Antibody Fv variants against a CDGSH-type zinc-finger domain

The surface covered by the binder consists mostly of loops, with a short helical segment and a few strand residues, and it mixes charged side chains with nonpolar ones. It belongs to the Zn-finger domain of a CDGSH type-containing protein from Actinomycetes.

Target sequence: MTSIITPYEDGPLIVRGDFELRTPEGEPIDAARDTIALCRCGRSADKPFCDGTHKTFRFKAGTGRDHPPARPGDPQDA

Starting antibody Fv: VH: QVQLVQSGAEVKKPGASVKVSCKAFGPFSTYIRTHWVRQAPGQGLEWVGWIRLYNGETNYAQKFQGRVTMTRDTSISTAYMELSRLRSDDTAVYYCARREYYPELTLIWGQGTMVTVSS VL: DIQMTQSPSSVSASVGDRVTIACRASESIDTYLNWYQQRPGKAPQLLIYAADDLQSGVPSRFSGSGSGTDFTLTINSLQPEDFATYYCQQENLDSWTFGGGTKLEIK

The two are predicted to dock like this:
């Protein structure tokens, strides 16, 4: 019963697995599938679901690789 | 995949009304809008409007304001479009369509419903 | 409402030709523009969305370009299956508007 959420570069959050979507009041939102795309850009006409507007809007957001680890041998301050 | 299945062809007289249904099969969310588009024989595509099945919210093209009513029955996953005061130039194929993203854009059309308006 | 003007209304061309179809919006629609192919008796099929993104399964001989008000669909090296009617369509948050269509016929 694992849920995986993957931020796509410049795009939605992809949710796979076993999950529930709910409003802040706790009411169920029908996801219909065990794989969905959630809006990250704020511009979808079908929120919370992505409708592809991030491409048209040219939305920019990273995937979590925005902060790479330090390279071996790189100088450190201190 | 979602499939959209529409009601059968209709023949109507001028002044009557027609109600076309569009039933969704498979996984679909009622939060995603269902659009209606028509095409007269030999003519281009014309957007009629959309309905969000979840709450019944609608938006109609200006040309159809006052003549079109879109409704739904969420218990059977069905959208309806009713057009009143029919004229001969309302003769067309009427399509329902849904635009979804998983994570590629998918545009799903119903098979179309021919509505013929003749004396 | 946003008006979409599509030209030409028809094109006569041969297999192997390069064809360009134009679409102009009455006001800026950024890249909120789609292109459709429709064969007789069939529902339209999406070719290109967001002005220049090819839908999955669409051959690379199709390409789109433009932003703002002026858009083009280009078909390189026409194939027999490409003879159909093509529509542009604006798609904003509230509504859709289609162009008048371009019928592509074999010469």
């Amino acid at each position: 019963m694992t849920s995986i959420i993957t931020p796509y570069e410049d795009g939605p959050l992809i949710v796979r697995g076993d999950f529930e979507l709910r409003t802040p009041e706790g009411e169920p939102i029908d996801a219909a599938r065990d794989t969905i795309a959630l809006c990250r850009c704020g511009r979808s006409a079908d929120k919370p679901f992505c409708d592809g507007t991030h491409k048209t809007f040219r939305f920019k957001a990273g995937t979590g690789r925005d902060h790479p680890p330090a390279r071996p041998g790189d100088p450190q301050d201190a | 995949q979602v499939q959209l299945v529409q009601s059968g062809a209709e023949v109507k007289k001028p002044g009557a009304s027609v109600k076309v249904s569009c039933k969704a099969f498979g996984p679909f969310s009622t939060y995603i809008r269902t659009h209606w588009v028509r095409q007269a024989p030999g003519q281009g595509l014309e957007w009629v409007g959309w309905i969000r099945l979840y709450n019944g919210e609608t938006n109609y093209a200006q040309k159809f304001q006052g003549r079109v009513t879109m409704t739904r029955d969420t218990s059977i996953s069905t959208a309806y479009m009713e057009l009143s005061r029919l004229r001969s130039d309302d003769t067309a194929v009427y399509y329902c369509a849904r635009r979804e993203y998983y994570p590629e854009l998918t545009l799903i059309w119903g098979q179309g419903t021919m509505v013929t308006v003749s004396s | 409402d946003i008006q979409m003007t599509q030209s030409p209304s028809s094109v006569s061309a041969s297999v192997g030709d390069r064809v360009t179809i134009a679409c102009r919006a009455s006001e800026s629609i950024d890249t909120y523009l789609n292109w459709y192919q429709q064969r007789p008796g069939k529902a339209p099929q999406l070719l290109i969305y967001a002005a220049d993104d090819l839908q999955s399964g669409v051959p690379s001989r199709f390409s789109g370009s433009g932003s703002g008000t002026d858009f083009t669909l280009t078909i390189n090296s026409l194939q027999p299956e490409d003879f159909a009617t093509y529509y542009c369509q604006q798609e904003n948050l509230d509504s859709w508007t289609f162009g008048g269509g371009t019928k592509l016929e074999i010469k």

Numbering runs sequentially along each chain rather than following an antibody scheme, and binder residues are labelled heavy or light. All structures, and all judgements of whether a substitution helps, harms or preserves binding, come from computation rather than measurement. Each step is compared with the parent sequence, meaning the best design up to that point.

Step 1 is heavy I32P, and with it in place, predicted binding falls. Neither the parent sequence nor the variant can be placed reliably on the target, so contacts offer no explanation. Proline restricts the backbone and removes an amide hydrogen, which may not suit this part of CDR-H1.

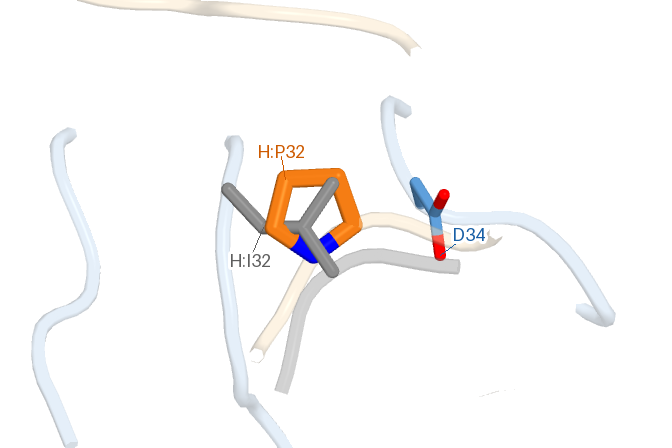
Heavy I32P near target Asp34, with the parent laid onto the variant's pose, the old side chain in gray, the new one in orange and the target residue in blue. Dashes in these pictures mark polar contacts in a single prediction; the text counts only contacts that most of the models share.

In step 2, the model indicates that heavy L105V weakens the interface with the target. Valine keeps this CDR-H3 position nonpolar but is shorter and branches closer to the backbone. Lost reach is one possibility, although the binding geometry is uncertain for both sequences.

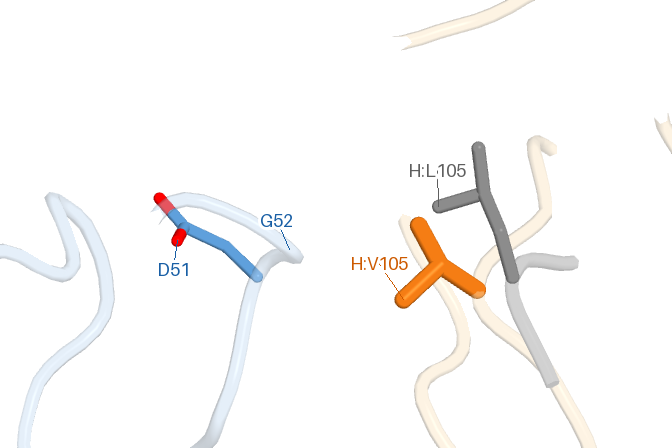
Heavy L105V beside target Asp51 and Gly52.

After heavy R33N in step 3, computed binding deteriorates. A long, positively charged side chain in CDR-H1 becomes a short, neutral amide. Without a dependable complex for either sequence, the loss cannot be assigned to a particular contact.

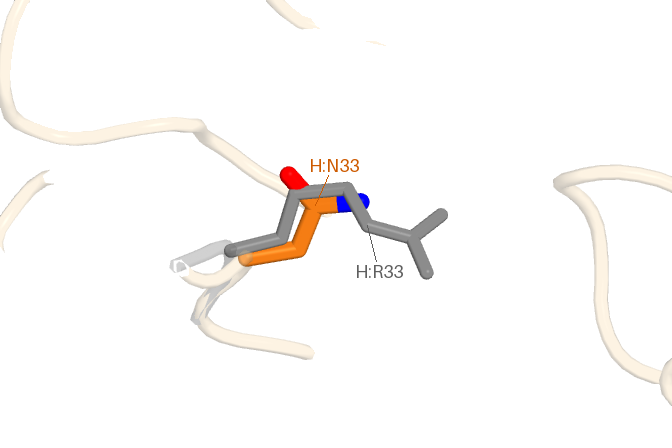
Heavy R33N, with the parent laid onto the variant's pose and no target residue near enough to draw.

Step 4 introduces heavy Y102G, and the modelled interaction suffers. Glycine removes an aromatic ring from CDR-H3 and gives the backbone more freedom. Either effect could matter, but the orientation of the Fv on the target remains unresolved.

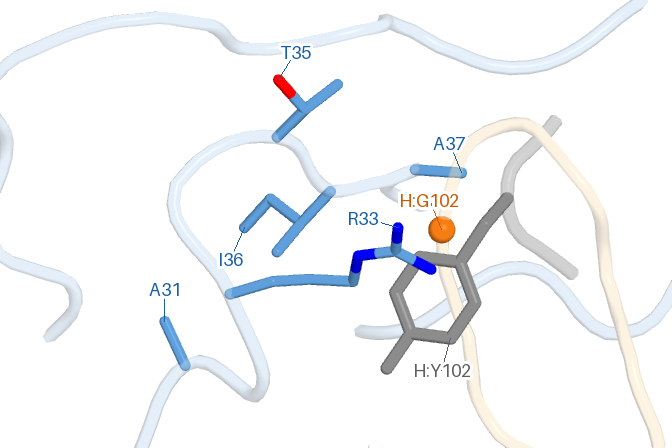
Heavy Y102G among target Ala31, Arg33, Thr35, Ile36 and Ala37.

Heavy L105Y, in step 5, is predicted to diminish affinity. Again there are no trustworthy contacts to compare. Since both the smaller valine and the larger tyrosine fare worse than leucine, this CDR-H3 position may be selective for size and shape.

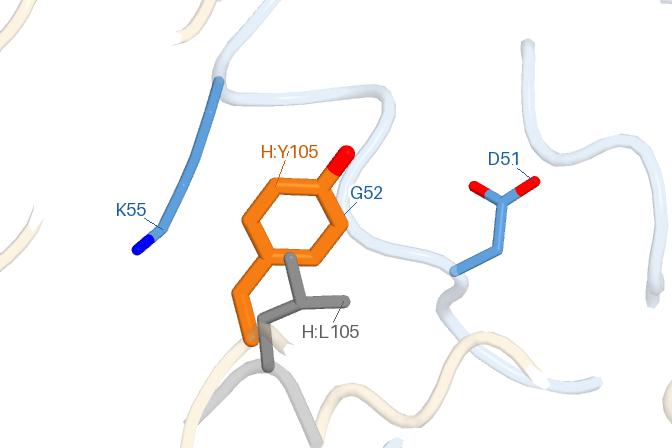
Heavy L105Y beside target Asp51, Gly52 and Lys55.

The heavy R99L variant of step 6 looks, in the model, like a worse binder than the parent sequence. It exchanges a positive charge near the start of CDR-H3 for a branched hydrocarbon. Neither complex is defined well enough to show why this is unfavorable.

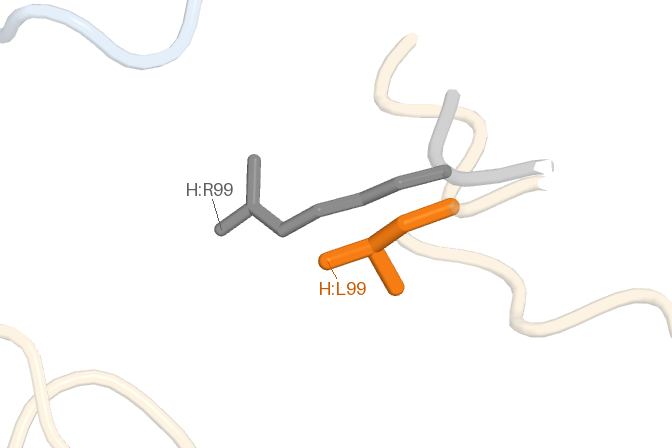
Heavy R99L, with the parent superimposed on the variant's pose and no target residue within drawing range.

With heavy P27Y in place at step 7, predicted binding drops. The substitution adds bulk to CDR-H1 and releases the backbone constraint of proline. This could alter the loop's shape, but the placement on the target is still in doubt. The starting design remains the parent sequence.

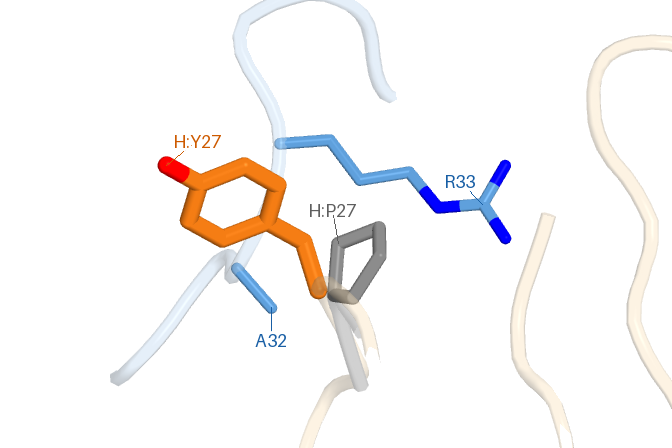
Heavy P27Y beside target Ala32 and Arg33.

In step 8, the model indicates that light E91W greatly strengthens the interface. The complex, uncertain with glutamate at this CDR-L3 position, now has a defined arrangement in which light Trp91 rests against target Thr53 and Thr56 in the helical segment. The broad indole ring plausibly covers the nonpolar parts of these threonines, whereas a carboxylate would be costly to bury there. Light E91W is carried forward into the new parent sequence.

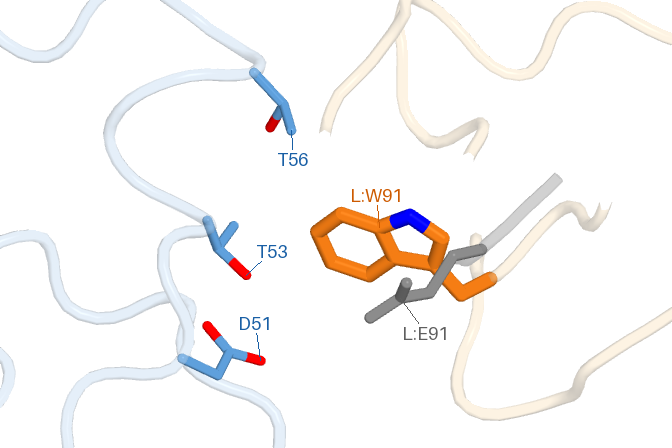
Light E91W with target Asp51, Thr53 and Thr56.

After heavy Y102F in step 9, computed binding worsens. In the parent sequence, heavy Tyr102 lies against target Pro12, Ala37, Cys50, Gly52 and His54, while phenylalanine instead meets target Arg33 and Thr35. The neighboring heavy Tyr101 also changes partners. It gives up a hydrogen bond to the backbone of target Ala31 and its contacts with target Arg33 and Ile36, and moves onto target Pro12, Cys50 and Asp51. Only a hydroxyl has been removed, so that group may help keep the two CDR-H3 rings in their respective sites.

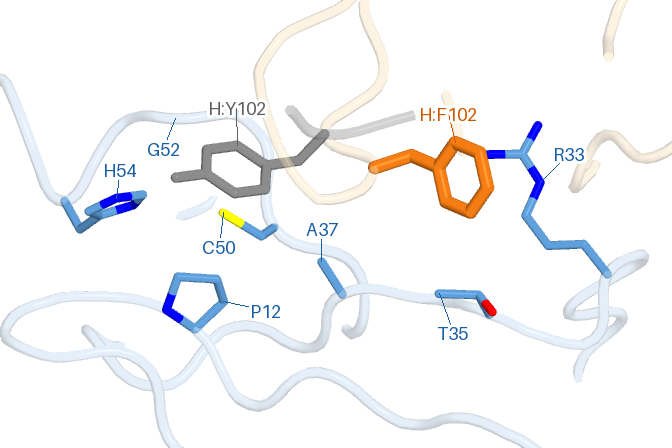
Heavy Y102F with target Pro12, Arg33, Thr35, Ala37, Cys50, Gly52 and His54.

Step 10 introduces light D53S, and the predicted interaction suffers. Light Asp53, in CDR-L2, sits against target Lys55 and forms a salt bridge with it, whereas the neutral serine only grazes the lysine. Light Tyr49 also loses its hydrogen bond to the backbone of target Asp51 and its contact with target Gly52, and heavy Tyr102 exchanges target Gly52 for Ile14. The charge pair probably contributes directly and may also steady the contacts around it.

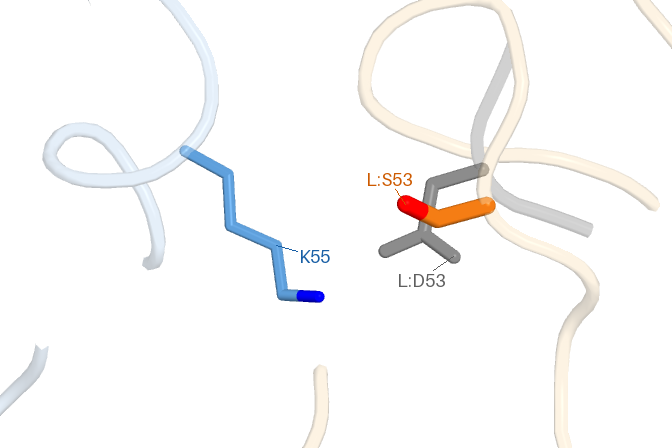
Light D53S beside target Lys55.

Step 11 applies heavy L105Y to the parent sequence that carries light Trp91, and it is again expected to diminish affinity. Both leucine and tyrosine contact target Asp51, and in the variant heavy Arg99 gains packing and a salt bridge with that aspartate. However, heavy Tyr101 shifts to target Pro12, losing its hydrogen bond to the target Ala31 backbone and its packing with target Arg33 and Ile36. The resemblance to step 9 suggests that displacing heavy Tyr101 costs more than the added salt bridge returns.

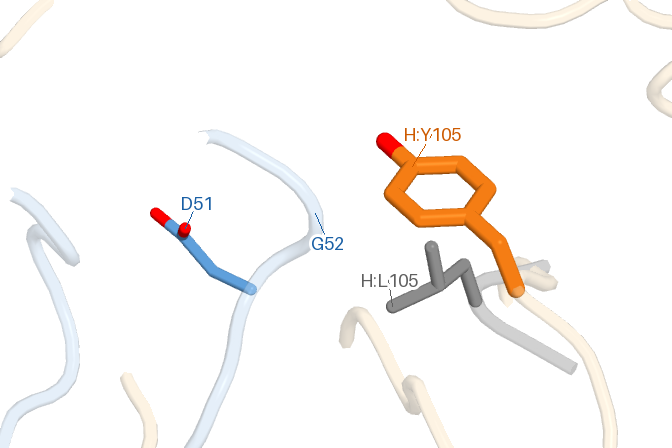
Heavy L105Y next to target Asp51 and Gly52.

The heavy E104D variant of step 12 is predicted to be a better binder than the parent sequence. Neither glutamate nor aspartate makes a persistent contact with the target, so the contacts do not explain the gain. Keeping the charge while removing one methylene might favor a useful conformation of CDR-H3. Heavy E104D joins light E91W in the parent sequence.

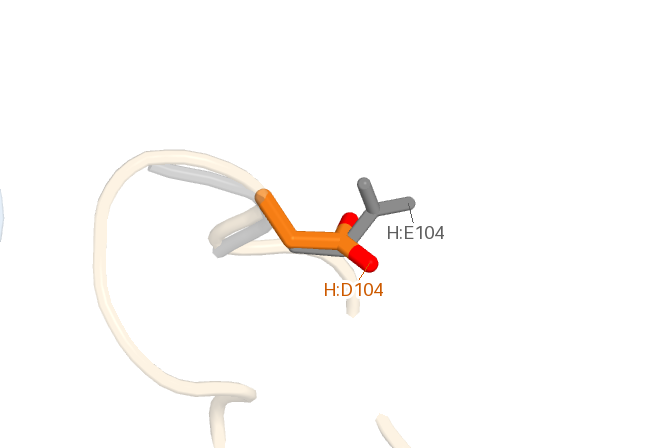
Heavy E104D, with no target residue close enough to draw.

With heavy R52K in place at step 13, predicted binding stays about level. Heavy Arg52, in CDR-H2, forms a hydrogen bond to the backbone of target Ala45 and a salt bridge with target Asp46, while lysine merely brushes target Ala45. These specific bonds appear dispensable, perhaps because the positive charge is retained and heavy Arg33 also pairs with target Asp46 in the parent sequence. The substitution is not carried forward.

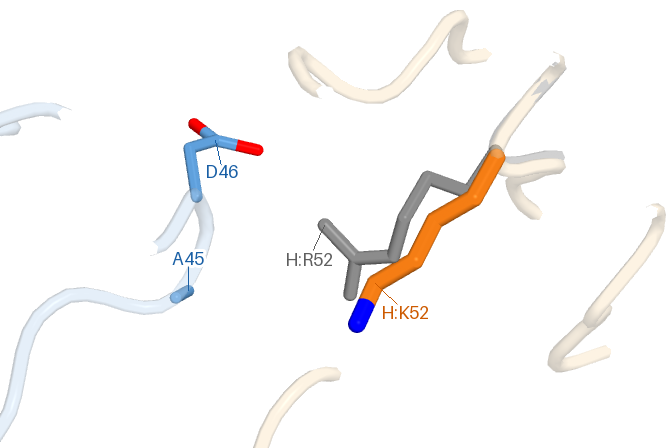
Heavy R52K beside target Ala45 and Asp46.

In step 14, the model indicates that heavy Y102G, now made in the updated parent sequence, severely weakens the interface. The ring that meets target Pro12, Ala37, Cys50, Gly52 and His54 is removed, and the variant can no longer be positioned with confidence. Together with step 9, this suggests that the site needs the whole tyrosine, both ring and hydroxyl.

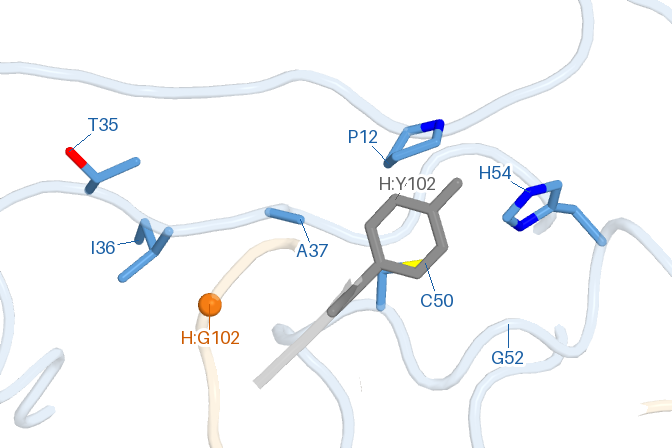
Heavy Y102G, with the variant laid onto the parent's pose among target Pro12, Thr35, Ile36, Ala37, Cys50, Gly52 and His54.

After heavy R33W in step 15, computed binding deteriorates sharply. Heavy Arg33 lies against target Ala45 and Asp46, holding the aspartate through both a salt bridge and a hydrogen bond from its own backbone. The tryptophan variant has no reliable bound arrangement. Neither tryptophan nor the asparagine of step 3 supplies a positive charge, so charge pairing is a plausible common factor, and the bulk of the indole may add to the penalty.

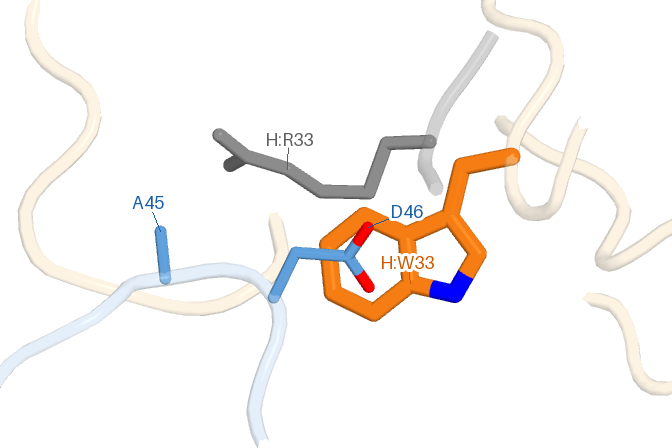
Heavy R33W beside target Ala45 and Asp46.

Step 16 introduces heavy S29I, and the modelled interaction suffers greatly. Heavy Ser29, in CDR-H1, hydrogen-bonds to both the backbone and the side chain of target Asp30, and fits against that residue and target Phe49. With isoleucine, the geometry of the complex becomes uncertain. A larger side chain without a hydroxyl is probably ill suited to this close, polar contact.

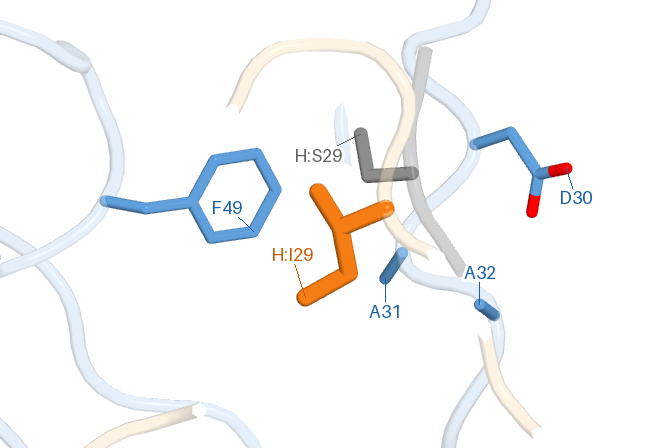
Heavy S29I with target Asp30, Ala31, Ala32 and Phe49.

Light T31S, in step 17, is predicted to enhance affinity. Threonine at this CDR-L1 position forms a hydrogen bond to the backbone of target Thr56, while serine packs against the same residue without that bond. The exchange does not by itself account for the gain, although removing a methyl group may let the loop settle more comfortably against the helical segment. The substitution is retained.

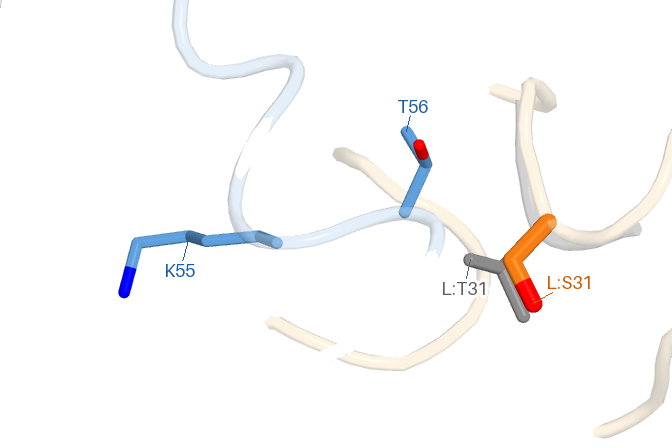
Light T31S beside target Lys55 and Thr56.

The best design of the series combines light E91W, heavy E104D and light T31S. It is predicted to bind far better than the starting design, and its interface is modelled with moderate confidence.

Final sequence: VH: QVQLVQSGAEVKKPGASVKVSCKAFGPFSTYIRTHWVRQAPGQGLEWVGWIRLYNGETNYAQKFQGRVTMTRDTSISTAYMELSRLRSDDTAVYYCARREYYPDLTLIWGQGTMVTVSS VL: DIQMTQSPSSVSASVGDRVTIACRASESIDSYLNWYQQRPGKAPQLLIYAADDLQSGVPSRFSGSGSGTDFTLTINSLQPEDFATYYCQQWNLDSWTFGGGTKLEIK

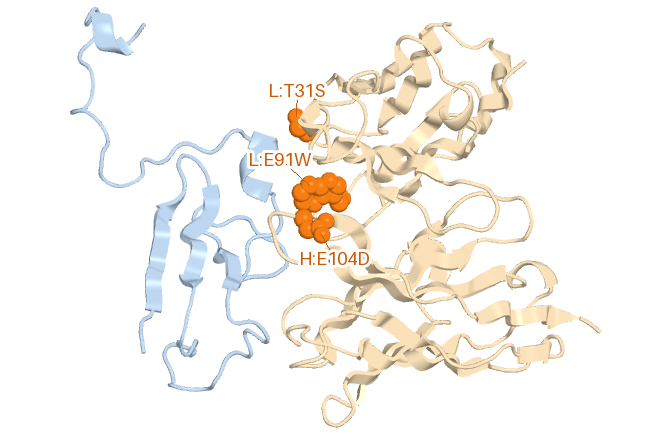
The whole final complex, with the target in pale blue, the binder in pale orange and the side chains that differ from the start as orange spheres.

The predictions favor a binder that places aromatic rings on the target's uncharged patches and complementary charges around them. At the helical segment, they prefer tryptophan to glutamate at light 91, where it joins light Tyr32 on target Thr53 and Thr56. They also favor a small serine at light 31 and an aspartate at light 53 opposite target Lys55. In CDR-H3, they favor tyrosine at heavy 102, against target Pro12, Ala37, Cys50 and His54, with heavy Tyr101 kept on target Ala31, Arg33, Ile36 and Phe49. Leucine is preferred at heavy 105 and aspartate at heavy 104, while heavy Glu100, which is not varied, pairs with target Arg33.

Along the target's loops, the predictions favor a small hydroxyl side chain at heavy 29 for target Asp30 and an arginine at heavy 33 for target Asp46, whereas heavy 52 accepts arginine or lysine. On less certain structural evidence, they also favor keeping heavy Pro27, Ile32 and Arg99. They weigh most strongly against removing the ring at heavy 102 or placing bulky hydrophobic side chains at heavy 29 and 33, and they also disfavor neutralizing light Asp53 or making CDR-H3 substitutions that displace heavy Tyr101.